A methionine on one helix of the bAvd-like domain-containing protein sits in the middle of the site that this nanobody is modelled to cover, with a tryptophan and several basic residues nearby. All structures and outcomes here are computed predictions, and none comes from an assay.

Target sequence: MAQSAELPRAVQACHELLLWLIPLLDQFPRARRFTLGERIESGLLEVLEALTEAAYARRKEDTLHRANLRLQAVRHLWRLCHELKVIPVRRYEHGARLLEDLGRQIGGWRKMAGGDIGRPAGP

Starting nanobody: QWQLVESGGGLVQAGGSLRLSCTASGFAFSDTLMGWYRQTAGNEREWVAFIFPNGATQYADSVKGRFTISRDNAKNTVYLQMNSLKPEDTAVYYCAARNDEEDTISWGQGTPVTVSS

A model of the two together, with the target as the first chain:
Amino acid sequence: MAQSAELPRAVQACHELLLWLIPLLDQFPRARRFTLGERIESGLLEVLEALTEAAYARRKEDTLHRANLRLQAVRHLWRLCHELKVIPVRRYEHGARLLEDLGRQIGGWRKMAGGDIGRPAGP
Amino acid sequence: QWQLVESGGGLVQAGGSLRLSCTASGFAFSDTLMGWYRQTAGNEREWVAFIFPNGATQYADSVKGRFTISRDNAKNTVYLQMNSLKPEDTAVYYCAARNDEEDTISWGQGTPVTVSS
Repeated sequence: MAQSAELPRAVQACHELLLWLIPLLDQFPRARRFTLGERIESGLLEVLEALTEAAYARRKEDTLHRANLRLQAVRHLWRLCHELKVIPVRRYEHGARLLEDLGRQIGGWRKMAGGDIGRPAGP
Repeated sequence: QWQLVESGGGLVQAGGSLRLSCTASGFAFSDTLMGWYRQTAGNEREWVAFIFPNGATQYADSVKGRFTISRDNAKNTVYLQMNSLKPEDTAVYYCAARNDEEDTISWGQGTPVTVSS
């Protein structure tokens, strides 16, 4: 069984990120959990839903663009959590790496799906 | 520097098969999103199939069930097996790689495929 029916790598990465992140959000101080934590969780769930939709959509660019925009907002909120000392630096750095990796995967998929395929450089 | 070299194109009768190959160099192939595109005269290049680093695949509706993309990370090669070819599959086929560092797509030179009726 060489070929897999797995969903695109970005979907897998988002799923794994949520598995890691959601329990950590539950450790936020109560006020922060129901503000920053809720927005981060909702944002990433929206990313997962959009990426899953893109896996089945005929035209993928708009859906992947929406996922990318939502992810950028989550990245900003994650940085804000660190700046407000809701999360320690090691946890912030790990989450930032996971969010960046997910961003690269979404961006790459979006680029390939027709976002910016212009003229080739060669003849 | 990123290089992609396609091969395997040619002339084939409708209903026939071809296997395209694309050998890559100059980058971490196993971590790279790879794809095949095609372009007919006077039209924009359209994607045909993607293969993700984790092995997942995606296909354009027009080729689902007929084309299979695969990769061999040991050989830095991506393949497109094209079965049940139709005249509308006639195009120049391009191998493509997502270049995250430059935020671009790296392209091969293309390999022409002609499907006669």

Residues are numbered sequentially along each chain, not by an antibody scheme. At the start, binder Leu33, Tyr37, Phe50, Arg98 and Ile105 surround that methionine, target Met112. The binder's CDR2 also reaches target Leu7, Pro8, Arg9 and Gln12, as well as Ala55 and Lys60. Each step mutates the best design so far and is judged against it.

Step 1 makes D31E and G55D, and predicted binding is much stronger. Binder residue 31, in CDR1, only grazes target Arg9 as either Asp or Glu, and residue 55, in CDR2, has no stable contact before or after. Extra negative charge may suit this basic site, but direct contacts do not explain the gain. Both mutations are carried forward.

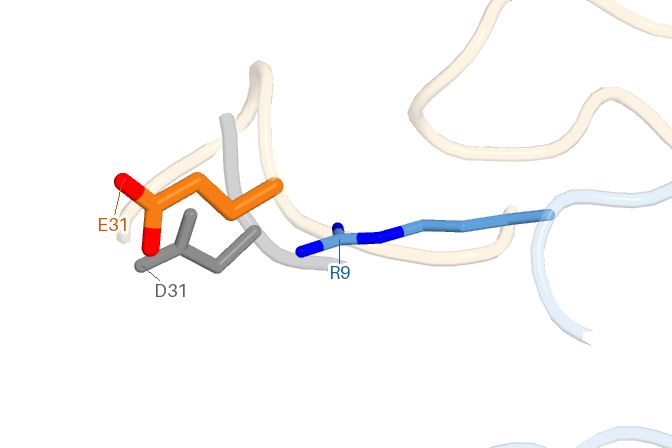
D31E beside target Arg9, with the old side chain in gray, the new one in orange and target residues in blue. The close-ups each come from a single predicted structure, whose polar contacts are dashed; some don't hold up in repeat predictions, and the text doesn't count them.

Step 2, A97D with D100S in CDR3, comes out far behind in the prediction. Binder residue 97 still just brushes target Met112, while Ser100 gives up a faint contact with target Arg104. Binder Asp103 gains a salt bridge to target Lys111, which is not enough. Placing a carboxylate near the methionine, or removing one near the arginine, could be the cost.

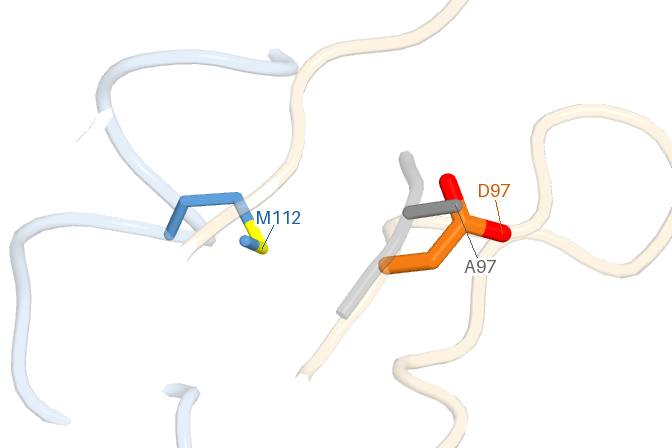
A97D with target Met112.

Step 3 pairs F50H with R98W and is predicted to boost binding. In CDR2, His50 keeps the phenylalanine's contacts with target Met112 and Ala113 and adds a hydrogen bond to the Met112 backbone. In CDR3, Arg98 holds a positive charge close to target Lys111, whereas Trp98 leaves that lysine, stays against target Gly108 and Met112, and reaches Arg104. The new bond and relief of repulsion are both plausible contributors. These mutations join D31E and G55D in the best design so far.

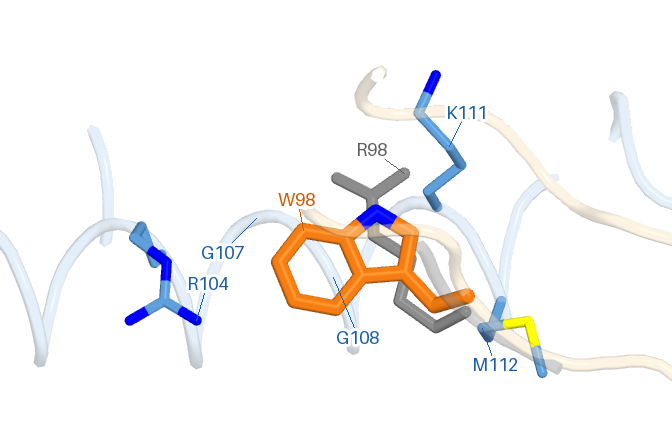
R98W among target Arg104, Gly107, Gly108, Lys111 and Met112.

Step 4 introduces N54I and D103E, a pair predicted to be very harmful. Binder Asn54, in CDR2, hydrogen-bonds to target Gln12 and the backbone of Leu7 and Arg9, while Asp103, in CDR3, makes a backbone hydrogen bond to target Lys111. The variant cannot be placed reliably, so its contacts are unknown. An isoleucine side chain cannot form the asparagine's bonds, which makes it a likely cause.

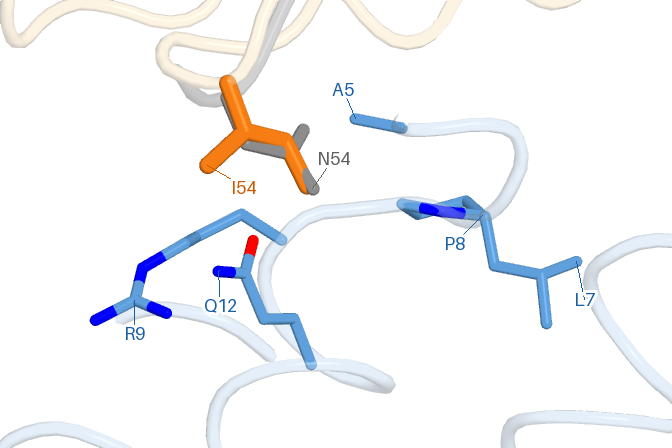
N54I overlaid on the earlier design's pose, with target Ala5, Leu7, Pro8, Arg9 and Gln12.

With F52V and Q58W in step 5, predicted binding is much weaker. Both lie in CDR2, where Phe52 rests against target Pro8 and Trp109, and Gln58 touches target Pro8 and hydrogen-bonds to Lys60 and the Ala55 backbone. No dependable pose emerges. Valine may be too short to replace the ring, and tryptophan too bulky for the glutamine's polar niche.

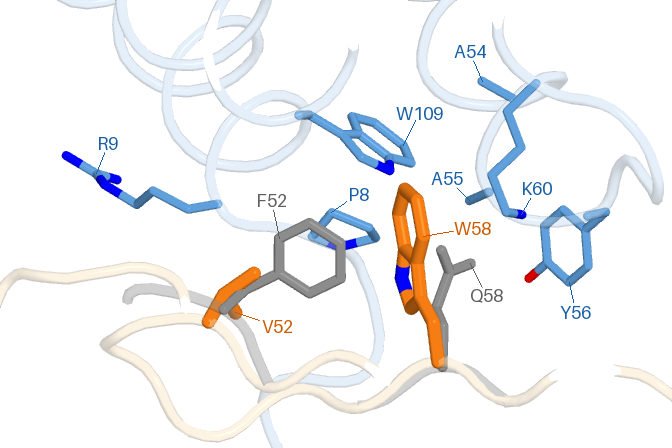
Q58W and F52V superposed on the earlier pose, near target Pro8, Ala55, Lys60 and Trp109.

Step 6 combines Q58V and I105W and is predicted to diminish binding sharply. Valine has no amide to continue the bonds from binder Gln58 to target Ala55 and Lys60. Ile105, in CDR3, lies against target Lys111 and Met112, where tryptophan may not fit. The variant's placement is uncertain, so either could be responsible.

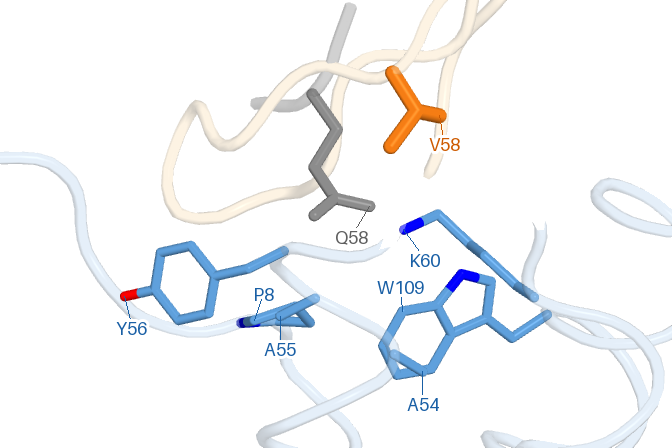
Q58V with target Pro8, Ala54, Ala55, Tyr56, Lys60 and Trp109.

In step 7, L33K and T104I come out far behind in the prediction. Leu33, in CDR1, makes hydrophobic contact with target Trp109 and Met112, while Thr104, in CDR3, only skims target Lys111. There is no trustworthy pose to inspect, but burying a lysine's charge against those nonpolar side chains is probably costly.

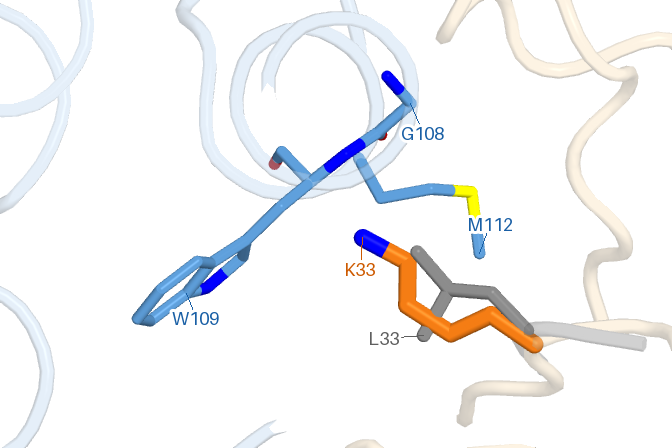
L33K laid onto the earlier pose, beside target Gly108, Trp109 and Met112.

Step 8, L33I with H50G, is predicted to be very harmful. Binder Ile33 keeps target Met112 but trades Trp109 for Gly108. Gly50 loses the histidine's packing on target Met112 and Ala113 along with its hydrogen bond. Elsewhere, binder Trp47 leaves target Lys60, and binder Trp98 picks up target Gly107 and Lys111. The losses at the centre appear to outweigh these additions.

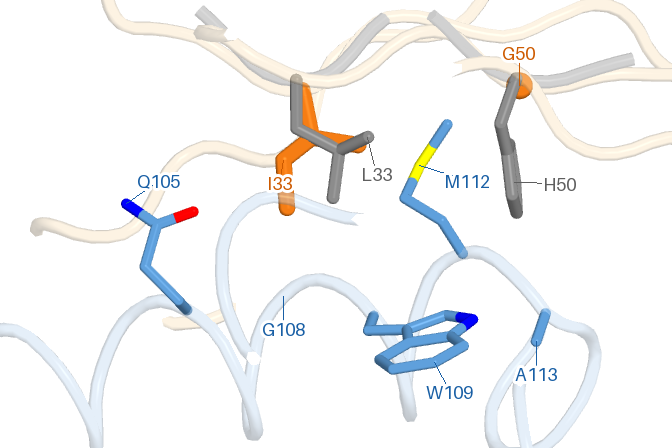
L33I and H50G with target Gln105, Gly108, Trp109, Met112 and Ala113.

Step 9 makes G35L and F52N, and predicted binding is far weaker. Gly35, in CDR1, is just within reach of target Met112, so a leucine there may crowd it. Asn52 removes the aromatic face that the binder presents to target Pro8 and Trp109. Neither explanation can be checked, since the complex has no reliable arrangement.

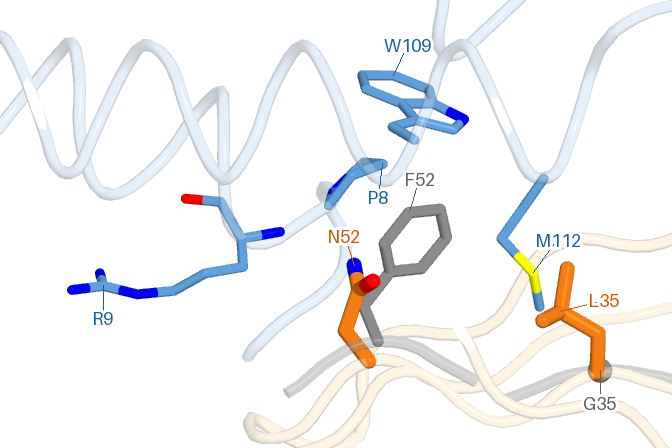
F52N and G35L on the earlier pose, with target Pro8, Arg9, Trp109 and Met112.

A56M and W98Q, in step 10, are predicted to diminish binding greatly. The small Ala56 of CDR2 sits against target Leu7, and binder Trp98 spans target Arg104, Gly108 and Met112. The new contacts cannot be assigned with confidence. Methionine may overfill the first spot, while glutamine offers less surface at the second.

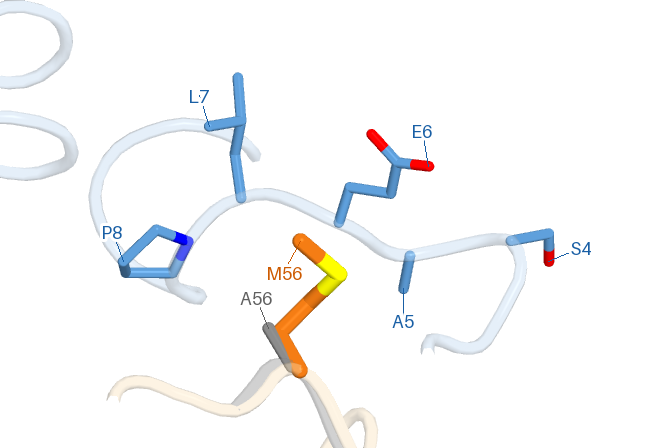
A56M overlaid on the earlier pose, along target Ser4, Ala5, Glu6, Leu7 and Pro8.

Step 11 brings A56L and D103Y, which fall far behind in the prediction. Leucine again enlarges the binder side chain facing target Leu7. Tyrosine could in principle keep Asp103's backbone bond to target Lys111, but it removes a negative charge near that lysine. With no settled pose, crowding and lost attraction both remain guesses.

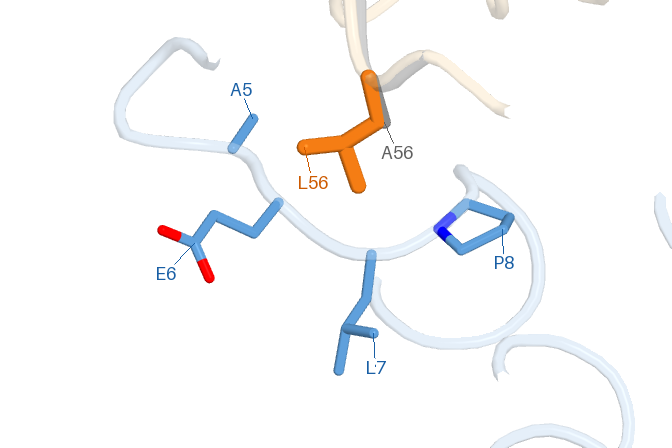
A56L superposed on the earlier pose, with target Ala5, Glu6, Leu7 and Pro8.

After F52W and A96V in step 12, predicted binding is much weaker. Binder Trp52 keeps target Pro8 and Trp109 and adds Arg9 and Ala10. Val96, in CDR3, presses on target Met112, which alanine hardly reaches. Target Lys111 also gains packing from binder Trp98 and a salt bridge from binder Asp103. However, binder Tyr37 loses its packing on Met112, and binder His50 and Asn54 lose their hydrogen bonds to the target backbone at Met112 and Arg9, respectively. The added bulk seems to displace interactions worth more than those it creates.

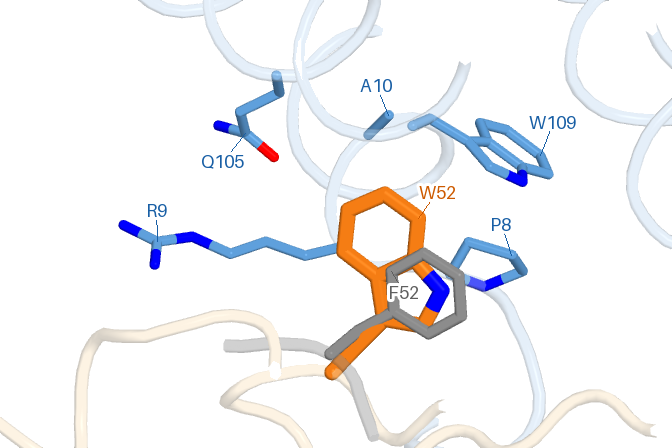
F52W among target Pro8, Arg9, Ala10, Gln105 and Trp109.

Step 13 joins N54I and Q58W and is predicted to be very harmful. It removes the CDR2 amides that bond to target Leu7, Arg9 and Gln12 on one side and Ala55 and Lys60 on the other. The variant finds no convincing placement, consistent with those bonds helping to position the loop.

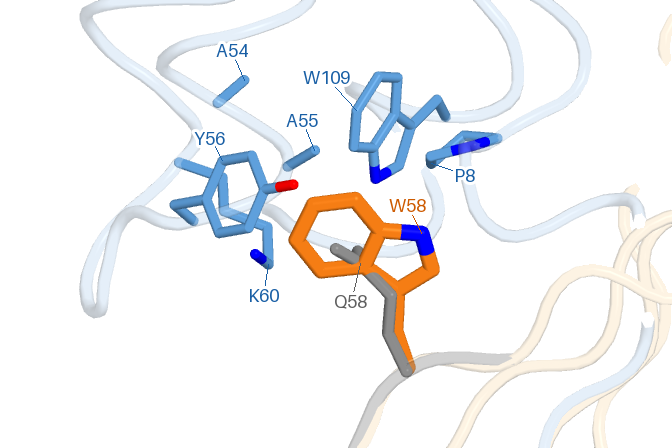
Q58W on the earlier pose, near target Pro8, Ala55, Tyr56, Lys60 and Trp109.

In step 14, N54I and W98L are predicted to diminish binding steeply. The binder again loses the amide that faces target Leu7, Arg9 and Gln12, and leucine would probably cover less of the helix around target Gly108 than Trp98 does. The pose is unresolved. Every variant containing N54I does poorly, though each carries a second mutation.

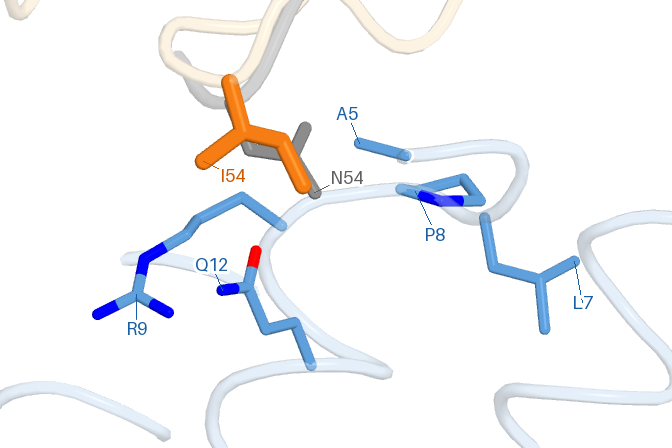
N54I laid onto the earlier pose, beside target Ala5, Leu7, Pro8, Arg9 and Gln12.

Step 15, G35W with H50V, comes out far behind in the prediction. Tryptophan puts a large ring where binder Gly35 lightly meets target Met112, and valine cannot supply His50's hydrogen bond to that residue's backbone. No reliable complex results, possibly because the space around the methionine is disrupted.

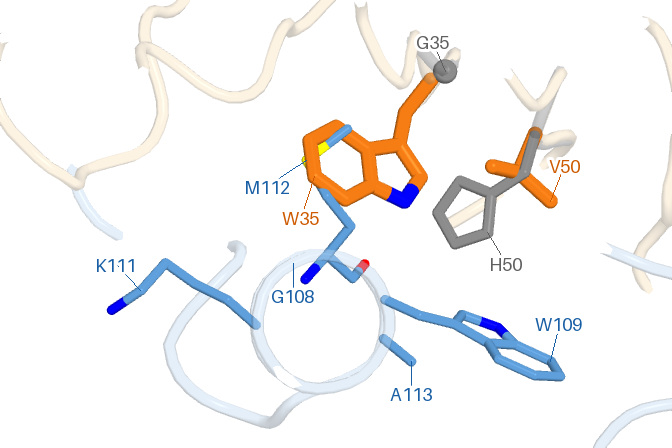
H50V and G35W overlaid on the earlier pose, with target Gly108, Trp109, Lys111, Met112 and Ala113.

Step 16 makes G35Y and Q58I, and predicted binding is far weaker. Tyrosine adds bulk near target Met112, while isoleucine cannot reproduce the glutamine's hydrogen bonds to target Ala55 and Lys60. The binder's position is again uncertain, and either change could account for the drop.

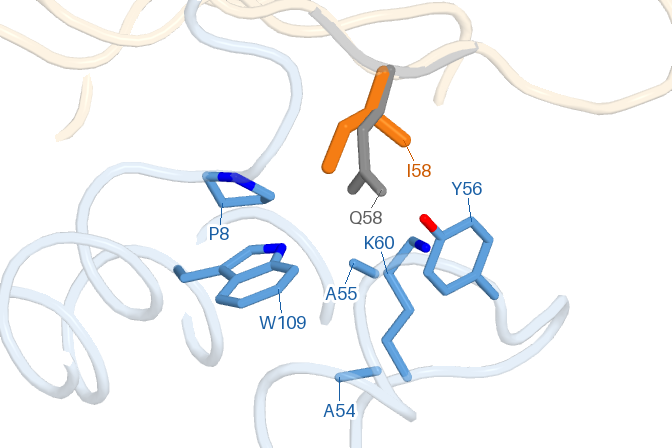
Q58I superposed on the earlier pose, with target Pro8, Ala55, Tyr56, Lys60 and Trp109.

The best design overall is the one from step 3, carrying D31E, F50H, G55D and R98W. Its predicted binding is much stronger than that of the starting nanobody, and its interface is modelled with moderate confidence.

Final sequence: QWQLVESGGGLVQAGGSLRLSCTASGFAFSETLMGWYRQTAGNEREWVAHIFPNDATQYADSVKGRFTISRDNAKNTVYLQMNSLKPEDTAVYYCAAWNDEEDTISWGQGTPVTVSS

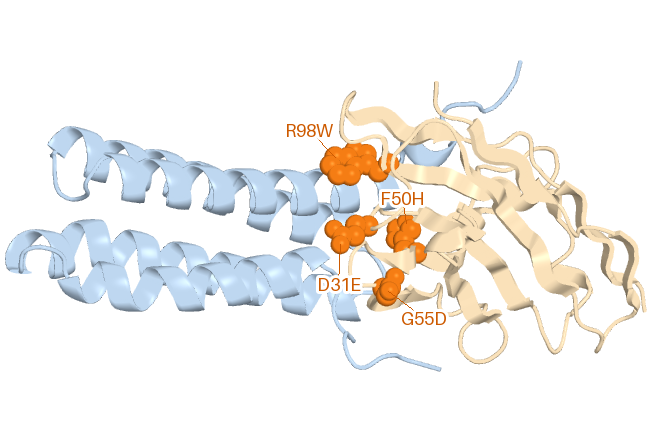
The whole final complex, with the target in pale blue, the binder in pale orange and side chains that differ from the start as orange spheres.

The predictions favor a binder that closely surrounds target Met112, using aliphatic Leu33 and Ile105, a broad aromatic Trp98, and Tyr37 and His50, whose rings both pack and hydrogen-bond to the target backbone. In CDR2 they favor Phe52 against target Pro8 and Trp109, a small Ala56 beside target Leu7, and the hydrogen-bonding amides of Asn54 and Gln58. Acidic residues appear to suit the rim: binder Asp100 forms a salt bridge with target Arg104 in the final model, and Glu31 and Asp55 help as a pair for reasons the contacts leave open.

Because every step changes two residues, preferences at single positions are inferences. With that limit, the predictions argue against bulk at binder positions 35, 56 and 96, charge beside target Met112, resizing the ring at binder position 52, and hydrophobic replacements for the CDR2 amides. They favor keeping the hydrogen bonds to the target backbone over adding more packing.